Engineer: Our nanobody covers a patch made mostly of loops, with a little strand, on thiamine diphosphokinase from Bacillota.

The target sequence is MKVAILATPLATKIPIVKDAYYIGVDAGVLRLIEQGIHPDMAVGDFDSMNQEQFRSICEKFVIEKHPVQKDESDTELAIMIAKEKGFEKIIVVGAFGKRIDHTIANIRLLAYRWHDLYLLDENQCMFYLKEGEHEIETTYPNVSFFAIGETIISLEGFMYPLDHRKICESDIYTLSNTLIEKKGKVKVEQGAVLCVLTNE

The starting nanobody is QVQLQESGGGLVQPGGSLRLSCAASGSIPNIERAGWYRQAPGKQREPVAISLSSSITKYAEPVKGRFTISRDNAQNKVYLQMNSLKPEDTAVYYCWLRLYDDDEVSWGQGTQVTVSS

A model of the two together, with the target as the first chain:
């Protein structure tokens, strides 16, 4: 599977994945370097870095620079580039952070535009589950499901199982569910859900 | 699969207490997660308490403040201390556990708790 990992300026504890393609989003390129990860590409205008700092990085590392127009967010454009390069799984590290409007935008990109994203930070992970059967394996104590549209969902292997339960976008149903089995089965009969794995 | 034996059930008056015990037999297990479910006559099985680790527990709303789950990892035992029992707590209580080495949850056979005058 072709995996792209996008590091924003907020990224911490970036996953080490064999053969992954690493994209630094703006100052996020520094986050990759700090963690000892070779950046394959950098995207942004790099306004949080001076030119001498960035030039020094480019001299030390062979990276593909991709300057951007400001019509999209740097994160959004980095995702578009990864999809154009044919990556099948895109992990955005540092997806949740200080500006809540950016966080909402990222969640909406996952929910309504690109369903193959994984939104990640140190304490949480969010991803999309389409119609069909899915398995979830996690050590996180909390597994939550948020409907996208009118949804029918079944859960097996969780503390609070569900059988053909109707849920909708206004529900905060299933917050604080918990795996009891090693793998939880999630069947989305209709609609879709965002799945959120969190620590306390 | 590990075999589980529940004990400590019985008949108790309202307001009373019981302590359920669940012992794992067979291999030398290392408990990852454990918990209790109950099933009252004519009702679906429902969760009671879960021990996610030695320090993290969750409780169903009807039992919060009255029931306490605990574990003894050295002896592979799980306990449910039930205080201030009510007639609506009458059910068969099932323990379950999952070991680090197993992919599947093991379930006990159940122990009857009856709260009645």
């Amino acid at each position: 599977m072709k995996v792209a990992i996008l590091a924003t300026p907020l990224a911490t504890k970036i996953p080490i994945v064999k053969d992954a393609y690493y994209i630094g989003v703006d100052a996020g390129v520094l986050r990759l370097i700090e963690q000892g990860i070779h950046p394959d590409m950098a995207v942004g205008d790099f306004d949080s870095m001076n030119q001498e700092q960035f030039r020094s990085i480019c001299e030390k590392f062979v990276i593909e620079k991709h300057p951007v127009q400001k019509d999209e967010s740097d994160t959004e454009l980095a995702i578009m580039i990864a999809k154009e390069k044919g990556f099948e799984k895109i992990i955005v590290v540092g997806a949740f952070g200080k500006r809540i409007d950016h966080t909402i935008a990222n969640i909406r990109l996952l929910a309504y535009r690109w369903h193959d994203l994984y939104l990640l930070d140190e304490n949480q992970c969010m991803f999309y589950l389409k119609e069909g059967e899915h398995e979830i394996e996690t050590t996180y104590p909390n597994v939550s499901f948020f409907a996208i549209g009118e949804t029918i969902i079944s859960l097996e292997g969780f503390m609070y199982p569900l059988d053909h339960r109707k849920i909708c976008e206004s529900d905060i149903y299933t917050l604080s569910n918990t795996l009891i089995e090693k793998k939880g089965k999630v069947k989305v009969e209709q609609g879709a859900v965002l799945c959120v794995l969190t620590n306390e | 699969q590990v075999q589980l034996q529940e004990s400590g059930g019985g008949l108790v008056q309202p307001g009373g207490s019981l302590r359920l015990s669940c012992a794992a037999s067979g291999s030398i297990p290392n408990i990852e997660r454990a918990g209790w479910y109950r099933q009252a006559p004519g009702k679906q099985r429902e969760p009671v308490a879960i021990s996610l680790s030695s320090s993290i527990t969750k409780y169903a709303e009807p039992v919060k403040g009255r029931f306490t789950i605990s574990r003894d990892n050295a002896q592979n035992k799980v306990y449910l201390q039930m205080n201030s029992l009510k007639p609506e707590d009458t059910a068969v209580y099932y323990c379950w556990l999952r070991l680090y080495d197993d992919d599947e949850v093991s379930w006990g056979q159940g122990t009857q708790v009856t709260v009645s005058s």

How do they meet?

Analyst: Every structure and outcome here is computed, not measured. Numbering runs sequentially along each chain, so residues up to 117 here are the binder's and higher ones the target's. CDR1 reaches the target's backbone, CDR2 lies by Pro141 and Thr178, CDR3 covers Ile180 to Lys182, and the framework meets Met159, Tyr160 and Ile180.

Engineer: What does leucine in place of Arg98, in CDR3, do?

Analyst: Predicted affinity rises, making this mutant the baseline. Arginine hydrogen-bonds to the backbone of Ile180 and Glu181, which leucine only grazes, and Asp103 loses its salt bridge to Lys182. However, Arg33 now reaches Ile180 and the Glu181 backbone. Removing a neighbouring positive charge may let it settle there.

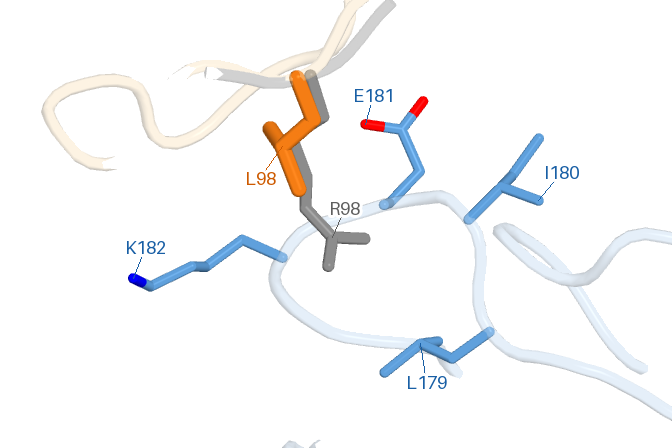
Leucine in place of Arg98 near Ile180, Glu181 and Lys182, with the old side chain gray, the new orange and target residues blue. In every panel, a dashed line is a polar contact in that particular model; the discussion ignores those that don't recur across predictions.

Engineer: And isoleucine in place of Arg33, in CDR1, with leucine in place of Ile56, in CDR2?

Analyst: Predicted affinity falls sharply, and no reliable pose emerges. Arg33 hydrogen-bonds to the backbone of Thr138, Leu179 and Glu181, which isoleucine's side chain cannot do. Disturbing Ile56, which rests on Pro141, may contribute.

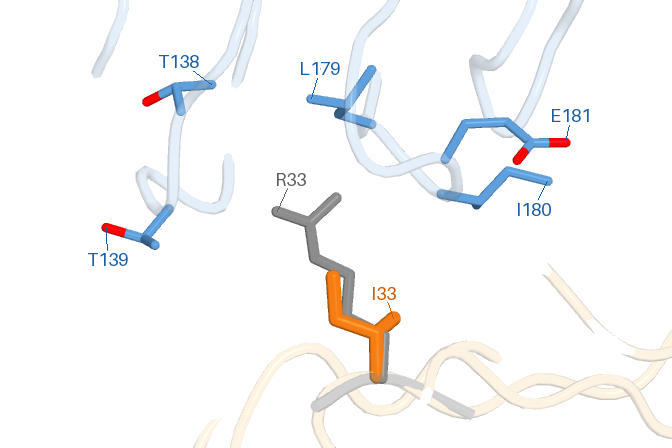
Isoleucine in place of Arg33 near Thr138, Leu179 and Glu181, overlaid on the baseline pose.

Engineer: Within CDR3, what about phenylalanine in place of Leu98 and tryptophan in place of Asp103?

Analyst: Predicted affinity falls steeply, leaving the binder's placement uncertain. Both original residues merely brush Glu181 and Lys182, so lost contacts explain little. The rings may crowd the loop.

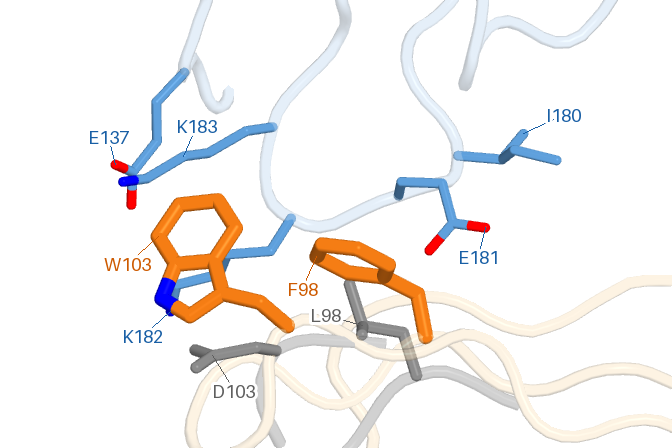
Phenylalanine in place of Leu98 and tryptophan in place of Asp103 near Glu181 and Lys182, overlaid on the baseline pose.

Engineer: Histidine in place of Arg33, with isoleucine in place of Leu98?

Analyst: There is a large fall in predicted affinity and no dependable pose. Histidine can donate hydrogen bonds but probably lacks arginine's reach to the target backbone. Isoleucine's effect beside Ile180 cannot be separated.

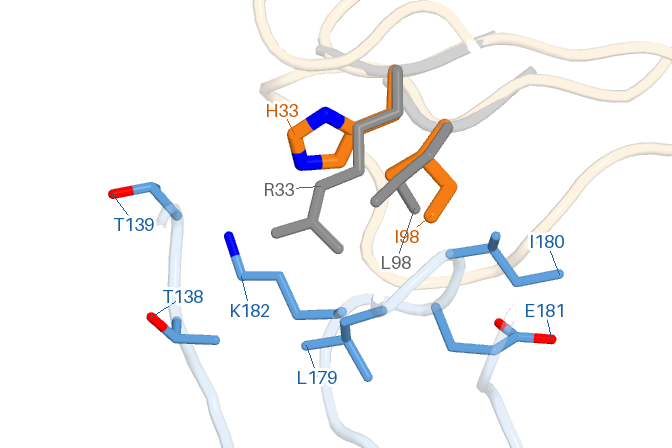
Histidine in place of Arg33 and isoleucine in place of Leu98 near Leu179 and Ile180, overlaid on the baseline pose.

Engineer: Serine in place of Arg33, plus glutamate in place of CDR2's Lys58?

Analyst: Predicted affinity falls heavily, without a settled pose. Lys58 hydrogen-bonds to Asn142 and Thr178, and glutamate cannot serve as that donor. Serine is much shorter than arginine, so either change could be responsible.

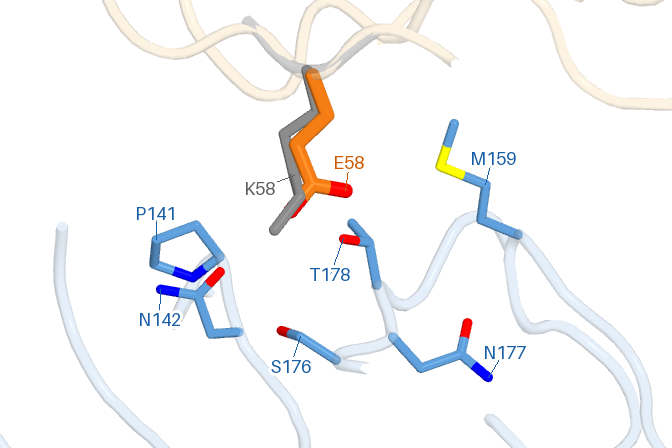
Glutamate in place of Lys58 near Asn142 and Thr178, overlaid on the baseline pose.

Engineer: How about phenylalanine in place of Leu98 and glycine in place of Val105, both in CDR3?

Analyst: Predicted affinity falls a long way, and the docking is unresolved. Val105 leans on Glu181 and hydrogen-bonds to it through its own backbone. Glycine removes the packing side chain and may loosen the loop, though phenylalanine at 98 is again a suspect.

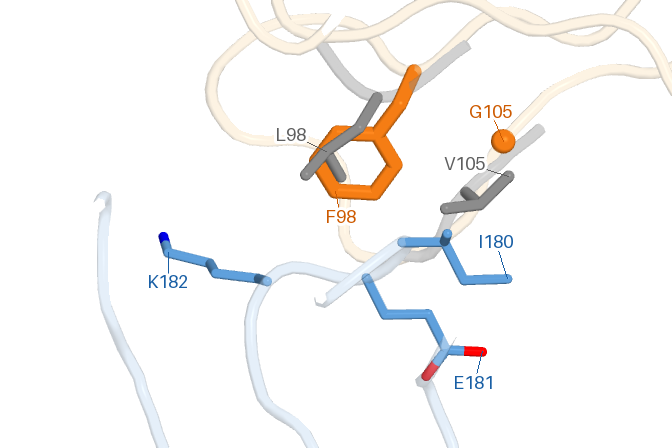
Phenylalanine in place of Leu98 and glycine in place of Val105 near Ile180 and Glu181.

Engineer: Isoleucine in place of Arg33, with tyrosine in place of CDR3's Asp102?

Analyst: Predicted affinity falls markedly, with no trustworthy pose. Asp102 hardly reaches Lys182, so losing arginine's hydrogen bonds seems the likelier cause.

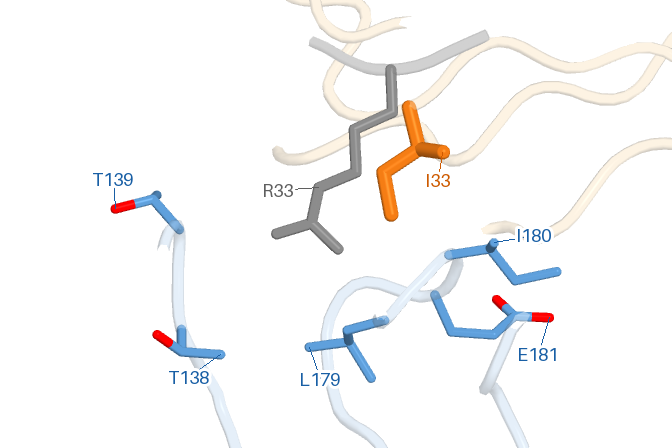
Isoleucine in place of Arg33 near Thr138, Leu179 and Glu181, overlaid on the baseline pose.

Engineer: Glutamate in place of Leu98 and proline in place of Val105?

Analyst: The fall in predicted affinity is severe, and no clear arrangement emerges. Glutamate could repel the nearby Glu181, while proline lacks the backbone hydrogen that valine can donate.

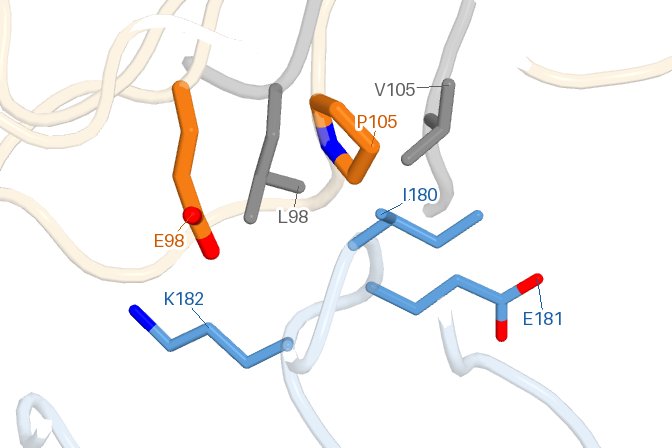
Glutamate in place of Leu98 and proline in place of Val105 near Glu181 and Lys182.

Engineer: Threonine in place of Arg33, alongside methionine in place of Leu98?

Analyst: Predicted affinity falls far, and the pose is doubtful. Methionine stays hydrophobic, a mild change, whereas threonine seems too short to span Thr138, Leu179 and Glu181. Neither is tested alone.

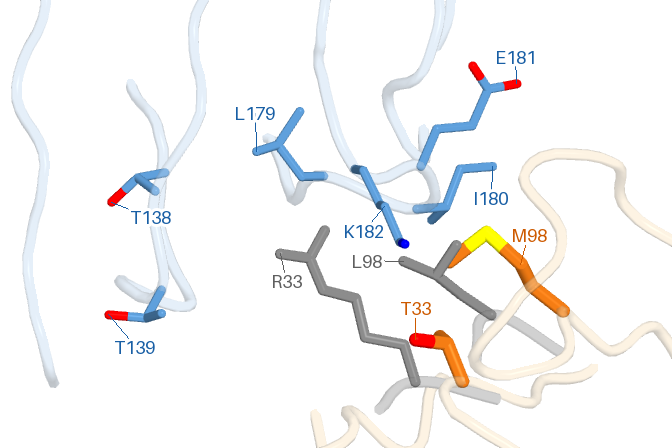
Threonine in place of Arg33 and methionine in place of Leu98 near Thr138, Leu179 and Glu181.

Engineer: What of tyrosine in place of Glu32, in CDR1, and phenylalanine in place of Ile50, in CDR2?

Analyst: Predicted affinity rises, and both changes enter the baseline. Position 32 gives up a salt bridge to Lys182 and just skims Thr138 and Thr139, but Asp103 regains its own bridge and Leu98 settles against Lys182. Phenylalanine keeps Met159 and trades Thr178 for the more hydrophobic Ile180. Either change could drive the gain.

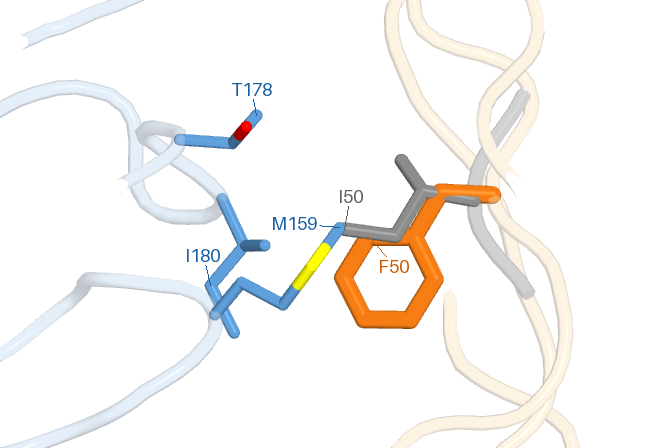
Phenylalanine in place of Ile50 near Met159, Thr178 and Ile180.

Engineer: Lysine in place of Arg33, with phenylalanine in place of CDR2's Leu52?

Analyst: Predicted affinity falls greatly. Lysine keeps the charge and the backbone bonds to Leu179 and Glu181 but misses Thr138, suggesting that arginine's broad tip matters. Meanwhile, leucine touches Pro141 and Thr178, and phenylalanine only Pro141.

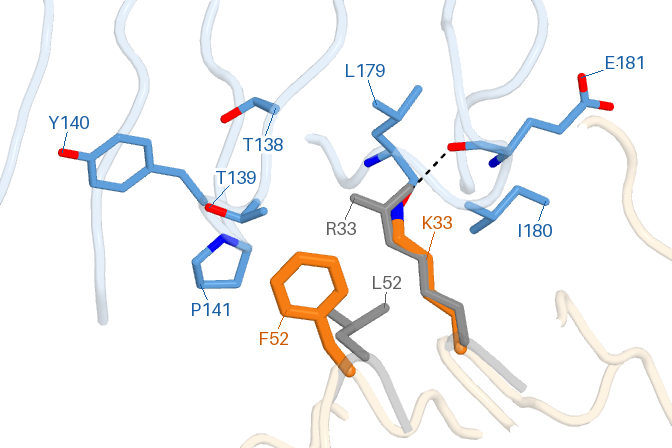
Lysine in place of Arg33 and phenylalanine in place of Leu52 near Thr138, Pro141 and Thr178.

Engineer: Isoleucine in place of Leu52 and proline in place of Val105?

Analyst: Here predicted affinity rises, giving a new baseline. Isoleucine retains Pro141 and Thr178. Proline loses the hydrogen bond to Glu181 but still rests against it, perhaps stiffening CDR3, so proline alone seems unlikely to explain the earlier fall. Asp103 gains a backbone-to-backbone bond with Lys182. Arg33 switches from Thr138 to Thr139 and loses some packing, while Glu104 approaches the like-charged Glu181.

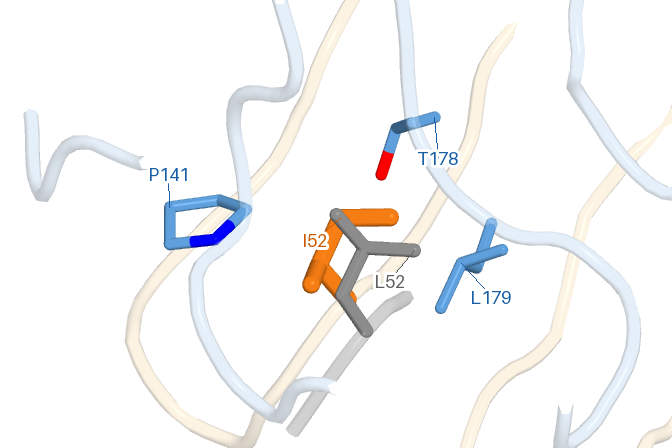
Isoleucine in place of Leu52 near Pro141 and Thr178.

Engineer: Phenylalanine in place of Tyr32, with aspartate in place of Lys58?

Analyst: Predicted affinity falls drastically, with no convincing pose. Tyr32 has little contact, whereas Lys58 lies along Pro141 and Thr178 and hydrogen-bonds to Asn142. A short acid probably cannot fill that role.

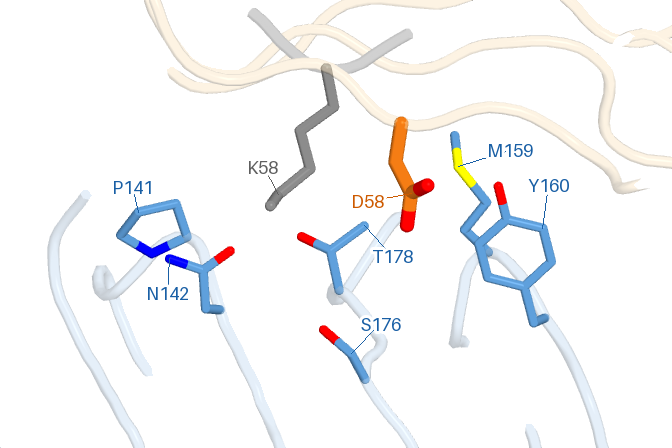
Aspartate in place of Lys58 near Pro141, Asn142 and Thr178, overlaid on the baseline pose.

Engineer: Glycine in place of Phe50, and aspartate in place of CDR3's Leu99?

Analyst: Predicted affinity rises, so both changes carry forward. The contacts do not explain it: glycine gives up the ring's packing on Met159 and Ile180, only grazing Met159, and neither residue at 99 steadily touches the target. Bulk at 50 appears dispensable.

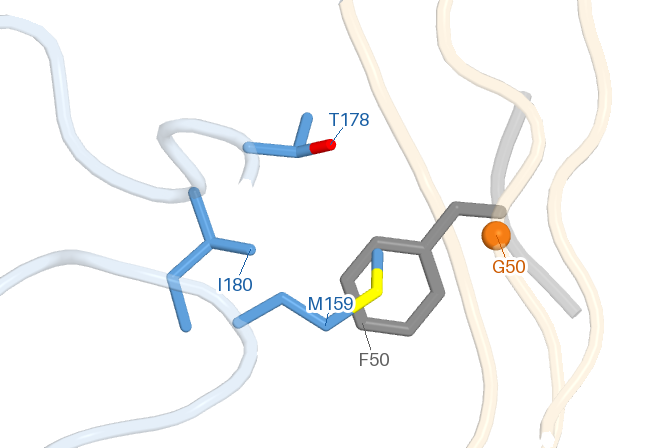
Glycine in place of Phe50 near Met159 and Ile180.

Engineer: Phenylalanine in place of Ile52, with glutamate in place of Asp102?

Analyst: Predicted affinity falls substantially, and the baseline stands. The ring keeps Thr178 but leaves Pro141 for Met159, while Arg33 shifts from Thr139 and Tyr140 toward Thr138 and Glu181. Position 102 still only brushes Lys182. Both mutants with phenylalanine at 52 lose part of the Pro141 and Thr178 pairing, suggesting a poor fit.

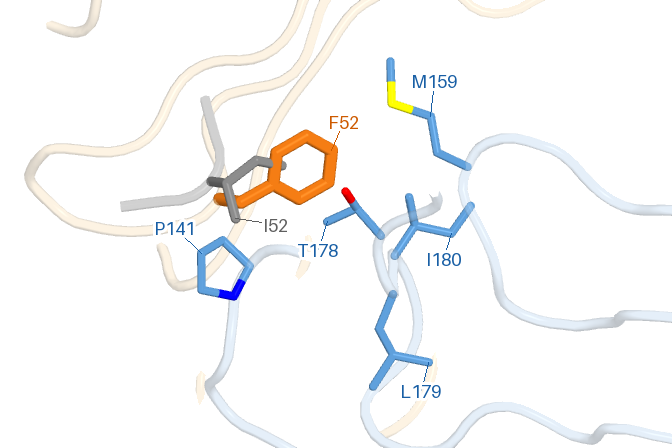
Phenylalanine in place of Ile52 near Pro141, Met159 and Thr178.

Engineer: Which design is best overall?

Analyst: The one carrying Tyr32, Gly50, Ile52, Leu98, Asp99 and Pro105. Its predicted affinity is far above the start's, though confidence in its interface is moderate.

Its sequence is QVQLQESGGGLVQPGGSLRLSCAASGSIPNIYRAGWYRQAPGKQREPVAGSISSSITKYAEPVKGRFTISRDNAQNKVYLQMNSLKPEDTAVYYCWLLDYDDDEPSWGQGTQVTVSS

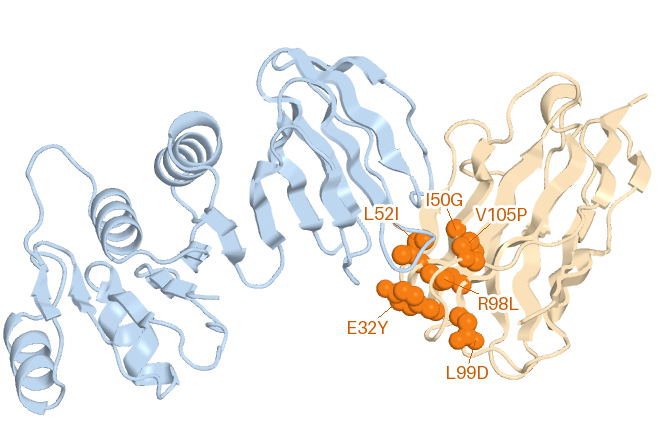
The final complex, with the target pale blue, the binder pale orange and side chains that differ from the start as orange spheres.

Engineer: What does this target want from a binder?

Analyst: The predictions favor long hydrogen-bond donors: Arg33 for the backbone of Thr139, Tyr140 and Leu179, and Lys58 for Asn142. They favor branched hydrophobic residues at 52, spanning Pro141 and Thr178, and at 56, on Pro141. Leu98 and Pro105 suit Glu181, while the CDR3 backbone bonds to Lys182. Trp96 and Trp107 cover Ile180, and Tyr37 and Pro47 meet Met159, though these four are never varied.

The predictions argue against replacing Arg33, acids at 58 or 98, and phenylalanine at 52 or 98. Each warning comes from paired changes, so it remains an inference.